Engineer: The target is the chaperone NapD from Marinobacterium: MDERLHIASLIVYLRTRHLAGFRRWVTGFGNLEIAMESPEGKLVLVAELPSHGAINALLEQLQERPGVLNAVLVYHEELDASRCEEPLPQPATATDVVRIAGES

The starting nanobody, numbered sequentially along its chain, is: QVQLQESGGGLVQAGGSLRLSCAVSGSGFRKLIYDWYRQAPGKQRELVASLLILGSTLYADSVKGRFTITRDNAKNTVYLQMNSLKPEDTAVYYCHARNILSAFGLGSGDYWGQGTQVTVSS

Modelled complex:
């Protein structure tokens, strides 16, 4: 069984009353981080996970969190040593991504 | 806008070591994925090592145990430590960065350095 490395970014829309609880929940993971957040409750998460199944499980957990209105996978890439023979990774295809104010 | 500049290449005897540096200018250093690629004459460019945003690493089988990718957030610099070098490691080494957060702007998010030559003599 090949071990693989997956990197994903996700956008989470969250009711702002739940933001503190959500931040605490995220800190329980060693492989998940809030990369950006807005005062309106739009958050960008980055995850580094061992499998596609783990990404799907994360999405399900996010959808079930209190105050989460939606969670959308924005970017996903699978990495392993076999990719040394392949062309450059394809960029993620366009999804229903909302631009996040306050970058920088 | 991100710019990458490699340094540290050169001529070294087999069994020796080199450390390549990739100086990163622009904002967002900590939020990028960094790769080192190499290309020998007449061969396709190949991935050597990757350092993901949260610290996970991936190495080509041909360099595992000999090469180490790291970063220094204080210096905005990514390194490739290359030990136990072999003539087969002779190539131009390229620093590459990917901004997966650019998906919020629907834009391309990869950047390349100009490359640095590494030559390993037997």
């Amino acid at each position: 069984m090949d071990e693989r490395l997956h990197i994903a970014s996700l956008i989470v829309y969250l009711r702002t009353r739940h933001l503190a609880g959500f931040r605490r929940w995220v800190t329980g993971f060693g492989n998940l981080e809030i990369a950006m957040e807005s005062p309106e409750g739009k958050l960008v998460l980055v995850a580094e996970l061992p499998s596609h199944g783990a990404i799907n499980a994360l999405l399900e957990q996010l959808q079930e969190r209190p105050g989460v209105l939606n969670a959308v996978l924005v970017y996903h890439e699978e990495l392993d040593a076999s990719r040394c023979e392949e062309p450059l990774p394809q960029p993620a295809t366009a999804t229903d991504v909302v631009r996040i104010a306050g970058e920088s | 806008q991100v710019q990458l500049q490699e340094s540290g290449g050169g001529l070294v005897q087999a069994g020796g070591s080199l450390r390549l540096s990739c100086a990163v200018s622009g904002s967002g250093f900590r939020k990028l994925i960094y790769d080192w690629y190499r290309q020998a004459p007449g061969k396709q460019r190949e991935l050597v090592a990757s350092l993901l945003i949260l610290g996970s690493t991936l190495y080509a089988d041909s360099v595992k145990g000999r090469f180490t990718i790291t970063r220094d957030n204080a210096k905005n610099t990514v390194y490739l430590q290359m030990n136990s070098l072999k003539p087969e490691d002779t190539a131009v080494y390229y620093c590459h960065a990917r901004n997966i957060l650019s998906a919020f702007g629907l834009g391309s998010g990869d950047y390349w350095g100009q490359g640095t030559q590494v030559t390993v003599s037997s």

Analyst: Every structure and binding effect discussed here is computed rather than measured.

Engineer: Say whether the binder substitutions I33→H, L54→I and I100→L hurt or help binding.

Analyst: They are predicted to hurt badly, leaving no reliable pose. Binder I33 and I100 originally pack against target I7, while L54 lies across target N31, L32, E33, V46 and E48. The damage can't be assigned to any one substitution.

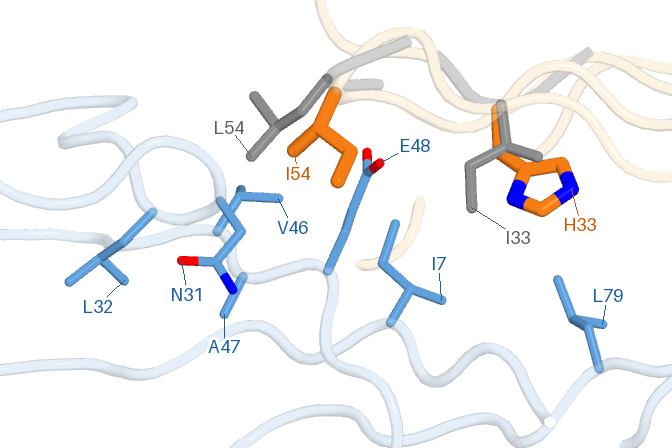
L54→I and I33→H near target I7, V46 and E48, with old side chains gray, new ones orange and target residues blue. These views use one predicted model apiece and draw its polar contacts as dashes; the text goes by what most predictions agree on, which may be fewer bonds.

Engineer: Weaker or stronger: the binder with I53→P, R98→G and F104→I?

Analyst: Much weaker, by prediction, with no dependable placement. Glycine cannot keep binder R98's salt bridge to target E77. The other two substitutions also alter hydrophobic contacts: binder I53 with target I7 and V46, and binder F104 with target I11, V44 and V74.

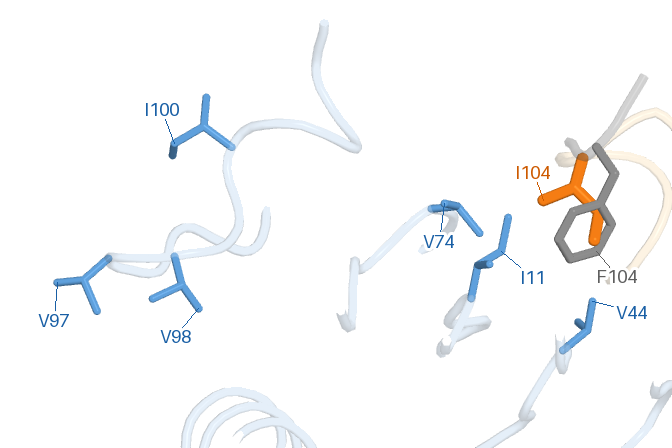
F104→I near target I11, V44 and V74.

Engineer: Do I53→V, L58→F and Y59→F weaken binding?

Analyst: Yes, in the model they do. The smaller binder V53 keeps its backbone hydrogen bond to target E48 but loses the packing on I7 and V46. As the pose shifts, binder F58 leaves target L79 for A81 and C84, keeping D80. Binder position 59 only grazes the target either way.

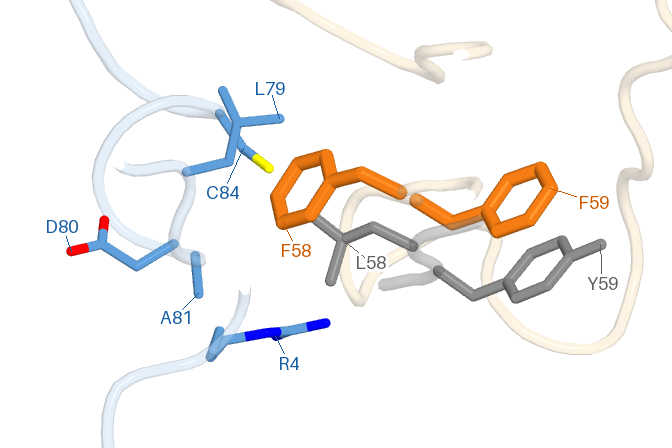
L58→F and Y59→F near target L79, D80, A81 and C84.

Engineer: Do I53→N, R98→H and L101→F reduce affinity?

Analyst: Yes, predicted affinity falls sharply, and the pose becomes uncertain. Asparagine brings a polar group to a hydrophobic contact, mostly neutral histidine is a poor partner for target E77, and phenylalanine adds bulk where binder L101 only brushed the target. Any could contribute.

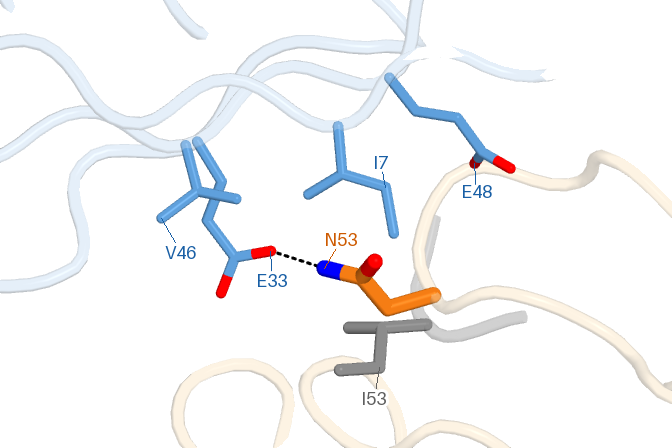
I53→N near target I7, V46 and E48.

Engineer: If I53→T were made alone, would binding suffer?

Analyst: Yes, it is expected to suffer greatly, with no convincing pose. Threonine is branched like isoleucine but smaller and polar, which suggests that target I7 and V46 want a nonpolar neighbor.

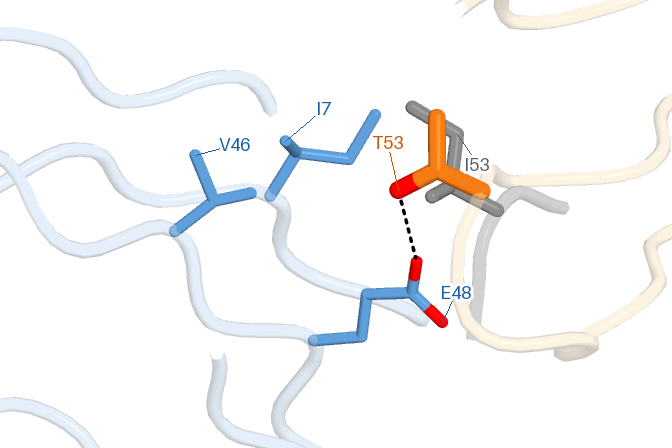
I53→T near target I7, V46 and E48.

Engineer: Can I33→V, L52→F and Y59→A be regarded as beneficial?

Analyst: No, they are predicted to be detrimental. Binder V33 no longer reaches target I7, and F52 keeps target L5, I7 and L79 but loses E48. In the shifted pose, binder I53 and I100 also leave target I7, which new packing on target C84 apparently doesn't offset.

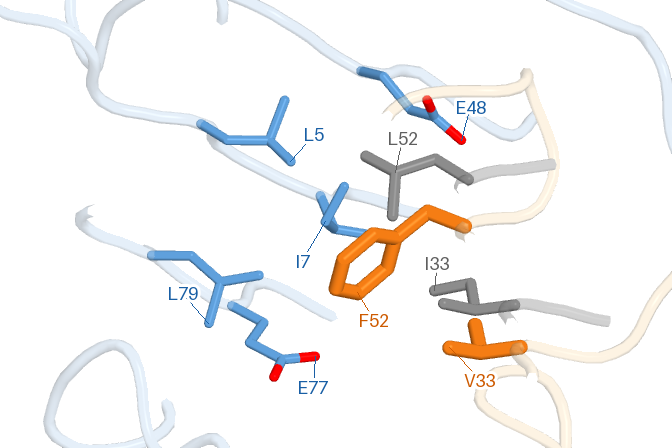
L52→F and I33→V near target L5, I7 and L79.

Engineer: Say whether L54→G hurts or helps.

Analyst: It hurts severely in the prediction, and no trustworthy pose remains. Glycine removes the side chain lying across target N31, L32, E33 and V46. Its flexibility may also unsettle the backbone hydrogen bond to target E48.

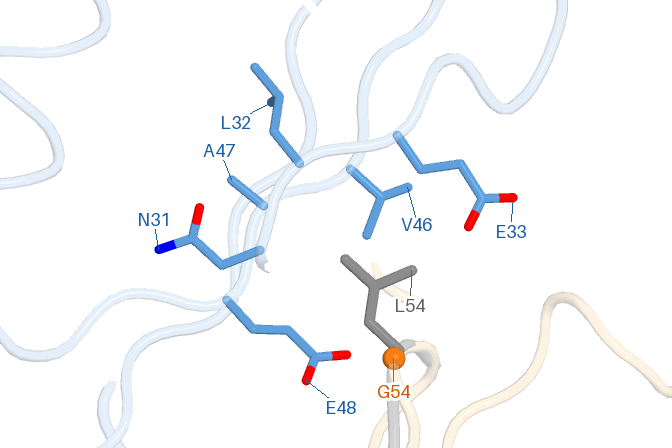
L54→G near target N31, L32, V46 and E48.

Engineer: Weaker or stronger with A103→P?

Analyst: Stronger, as modelled, so this becomes the running best. Neither residue makes steady contact with the target, so the contacts don't explain the gain. Proline may stiffen the binder's CDR3 loop in a useful shape.

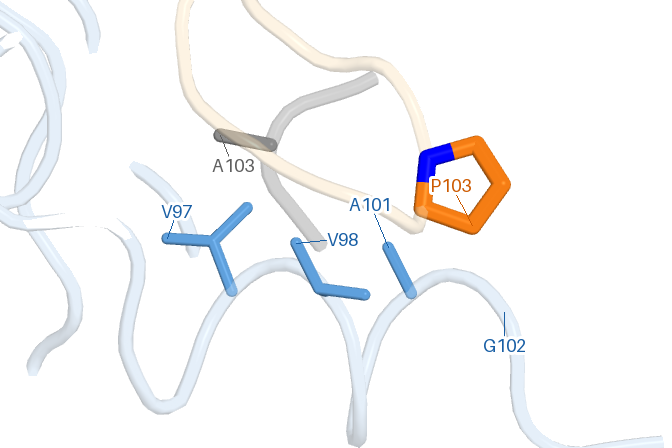
A103→P near target V97, V98 and A101.

Engineer: Does adding D110→E weaken binding?

Analyst: Yes, computed binding weakens. Binder position 110 has no steady target contact before or after, but the pose moves and brings binder R98 close to target R83. Repulsion between those positive charges may be the cost.

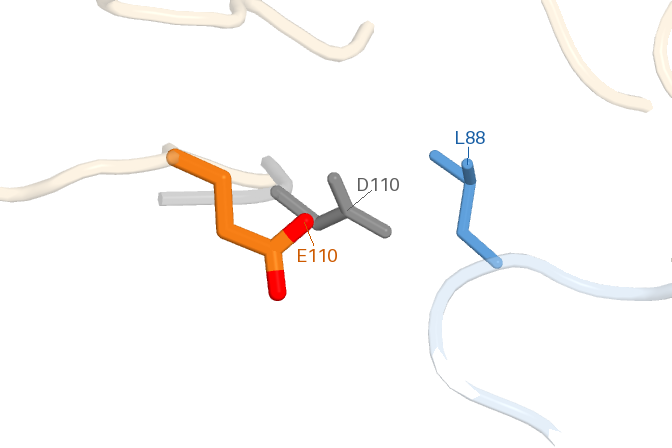
D110→E near target L88.

Engineer: Do K31→W, R98→K and D110→E reduce affinity?

Analyst: Yes, the predicted drop is large, with no credible pose. In the running best, binder K31 only grazes target A35, and R98 pairs with target E77. Lysine keeps that positive charge, so the old contacts offer no clear explanation.

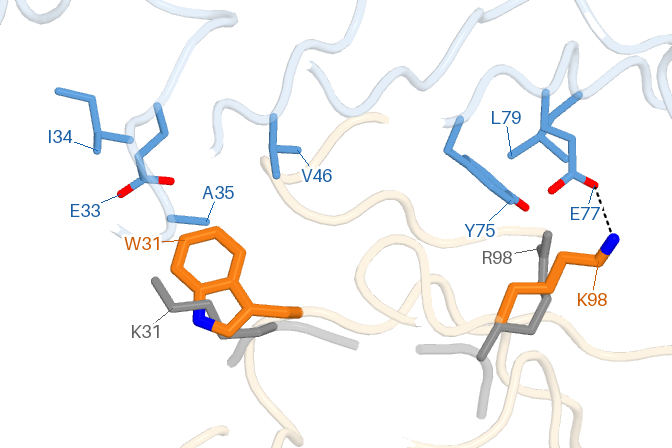
K31→W and R98→K near target A35, V46 and E77.

Engineer: Would binding suffer with I100→V?

Analyst: Yes, heavily, the model suggests. The shorter binder V100 keeps target Y75 but loses I7. The pose shifts, costing binder L54 its packing on target V46 and binder L47 its backbone hydrogen bond with target C84.

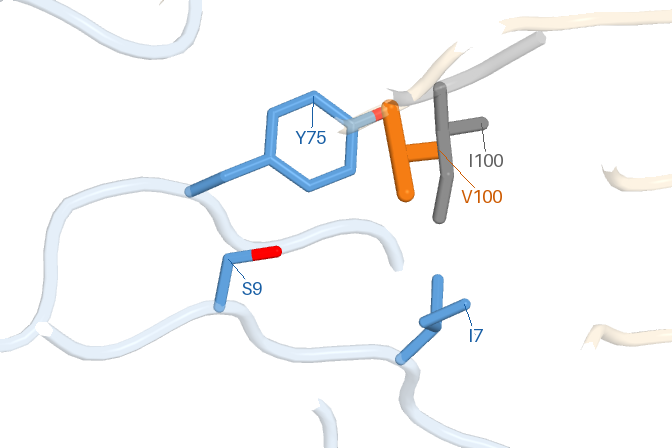
I100→V near target I7, S9 and Y75.

Engineer: Is S102→A beneficial?

Analyst: No, it is predicted to be very detrimental. Neither side chain steadily touches the target, yet the binder moves and its I53 leaves target I7. The serine hydroxyl might support the loop's shape, but that is an inference.

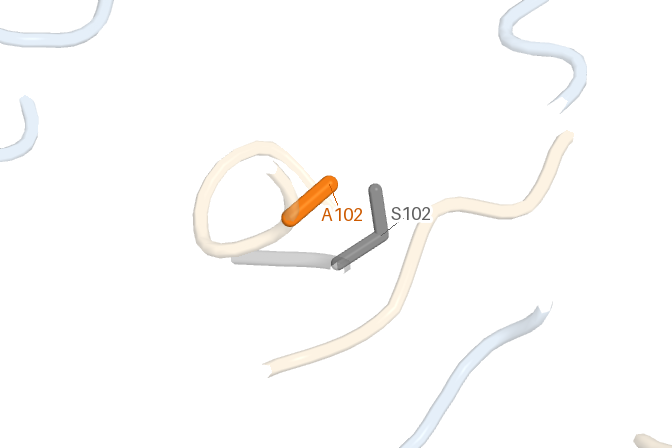
S102→A, with no target residue close enough to be drawn.

Engineer: Say whether S56→T hurts or helps.

Analyst: The prediction is that it hurts. Binder T56 keeps one hydrogen bond to target E48 but loses the backbone one, along with packing on target L5. Binder I100 gains a backbone hydrogen bond to target S9, but binder L52, I53 and L54 each lose a hydrophobic contact. The extra methyl may crowd this turn.

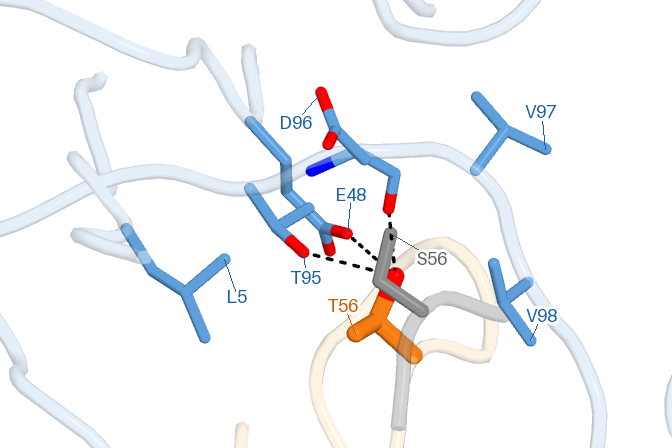
S56→T near target L5 and E48.

Engineer: Weaker or stronger with I100→F?

Analyst: Much weaker, as computed. Binder F100 keeps target I7 and Y75 and adds A8 and S9, while binder K64 gains a salt bridge to target E3. However, binder I53 loses target V46 as the pose shifts. The ring may displace the binder, so touching more needn't mean fitting better.

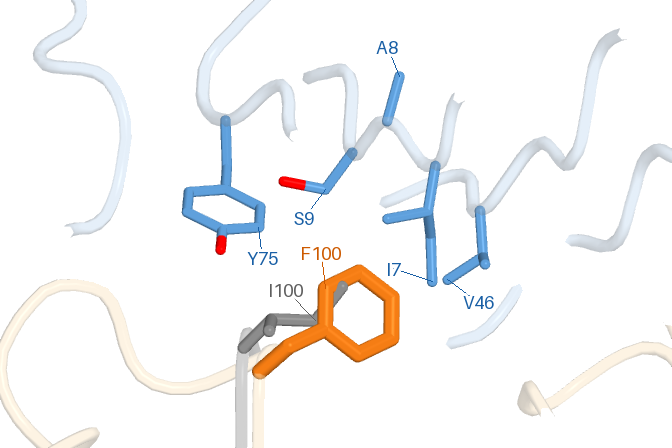
I100→F near target I7, A8, S9 and Y75.

Engineer: Do R30→T, K31→R and F104→W weaken binding?

Analyst: Yes, according to the prediction. Binder R31 packs on target A35 and hydrogen bonds to its backbone, but T30 gives up a salt bridge to target E33. Binder F104 has no steady contact in the running best, and tryptophan finds none. Binder I53 again slips off target I7.

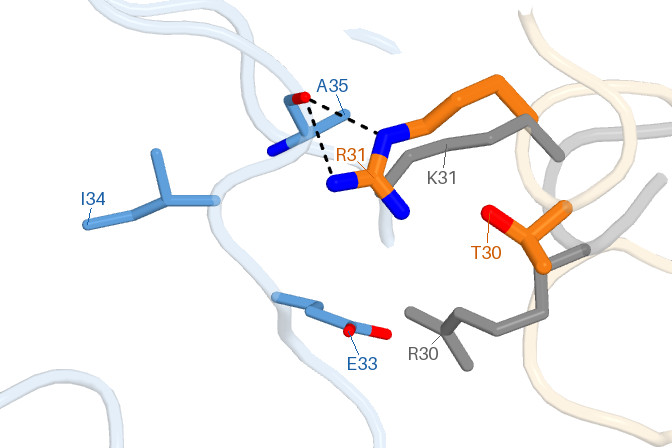
K31→R and R30→T near target E33 and A35.

Engineer: Do K31→W, I53→P and F104→L reduce affinity?

Analyst: No, they raise predicted affinity and become the running best. Binder W31 packs on target A35 and V46, and L104 reaches target I11 and V44. Binder P53 keeps target I7 but gives up V46 and the backbone hydrogen bond to E48, which proline cannot donate. In the new pose, binder I100 also meets target V46, and P103 meets target Y75. Broader hydrophobic coverage may explain the gain, though no substitution is isolated.

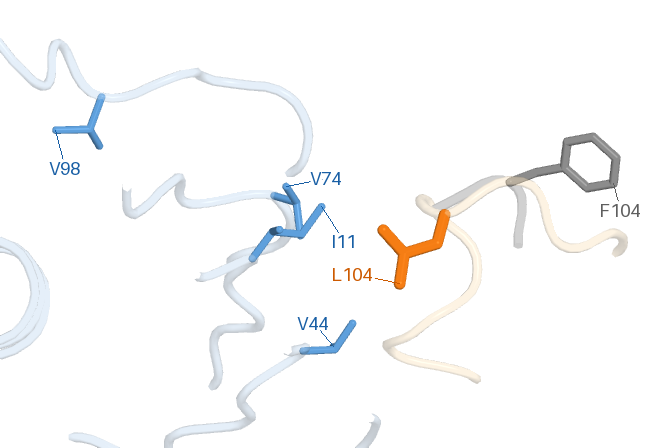
F104→L near target I11, V44 and V74.

Engineer: If R98→K, I100→V and D110→E were added, would binding suffer?

Analyst: No, modelled binding improves, and all three join the running best. Binder K98 keeps the salt bridge to target E77 and also packs against it. Binder V100 holds target I7, V46 and Y75 and adds a backbone hydrogen bond to S9, while binder E110 makes no steady contact. Binder K64 pairs with target E3, and binder L101 settles on target A35. I100→V and D110→E each lost alone earlier, so their effects seem to depend on the surrounding residues and pose.

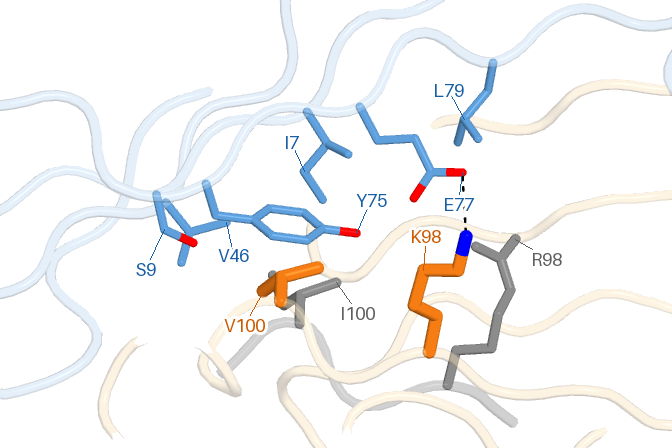
I100→V and R98→K near target I7, S9, Y75 and E77.

Engineer: Can L52→G, L54→P and Y59→I be regarded as beneficial?

Analyst: No, they are predicted to be strongly detrimental. Binder L52 packs on target L5, I7, E48 and L79, whereas glycine only skims I7 and E48. Binder P54 loses target L32, E33 and the backbone hydrogen bond to E48. Binder position 59 stays marginal, and gains elsewhere apparently can't replace the leucines.

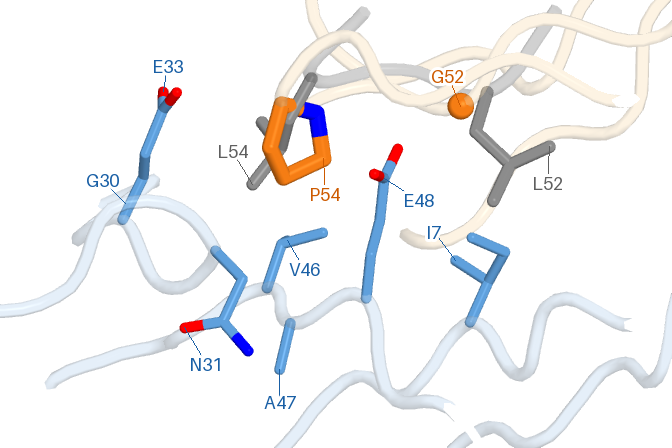
L54→P and L52→G near target I7, N31, E33 and E48.

Engineer: Which design is best overall?

Analyst: The one with K31→W, I53→P, R98→K, I100→V, A103→P, F104→L and D110→E, predicted to bind far better than the start, with a confidently modelled interface: QVQLQESGGGLVQAGGSLRLSCAVSGSGFRWLIYDWYRQAPGKQRELVASLLPLGSTLYADSVKGRFTITRDNAKNTVYLQMNSLKPEDTAVYYCHAKNVLSPLGLGSGEYWGQGTQVTVSS

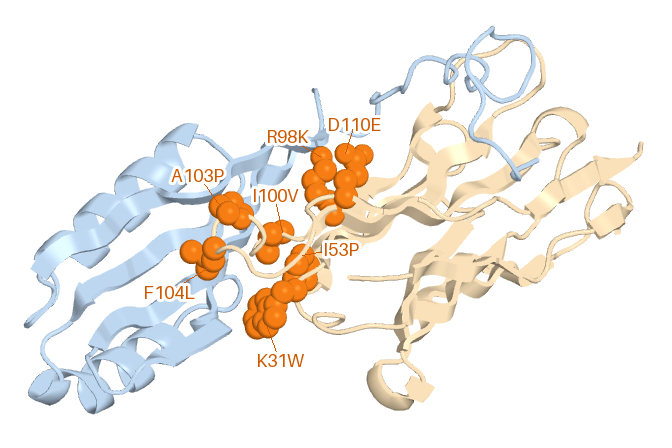
The final complex, with the target pale blue, the binder pale orange and side chains that differ from the start as orange spheres.

Engineer: What does this target want from a binder?

Analyst: The predictions favor nonpolar coverage of its strands, especially target I7 and V46, which several losing designs partly uncover. Binder I33, L52, P53 and V100 surround target I7, W31 covers target A35 and V46, and L104 reaches target I11 and V44. Binder L54 and the small S56 hydrogen bond to target E48, while positive side chains at binder 30, 64 and 98 meet target E33, E3 and E77. In CDR3, the predictions also favor proline at 103 and serine at 102.

They disfavor polar residues at binder 53, stripping the leucines at 52 and 54, threonine at 56 and phenylalanine at 100. Even conservative substitutions can move the whole pose, so each is best judged together with its neighbors.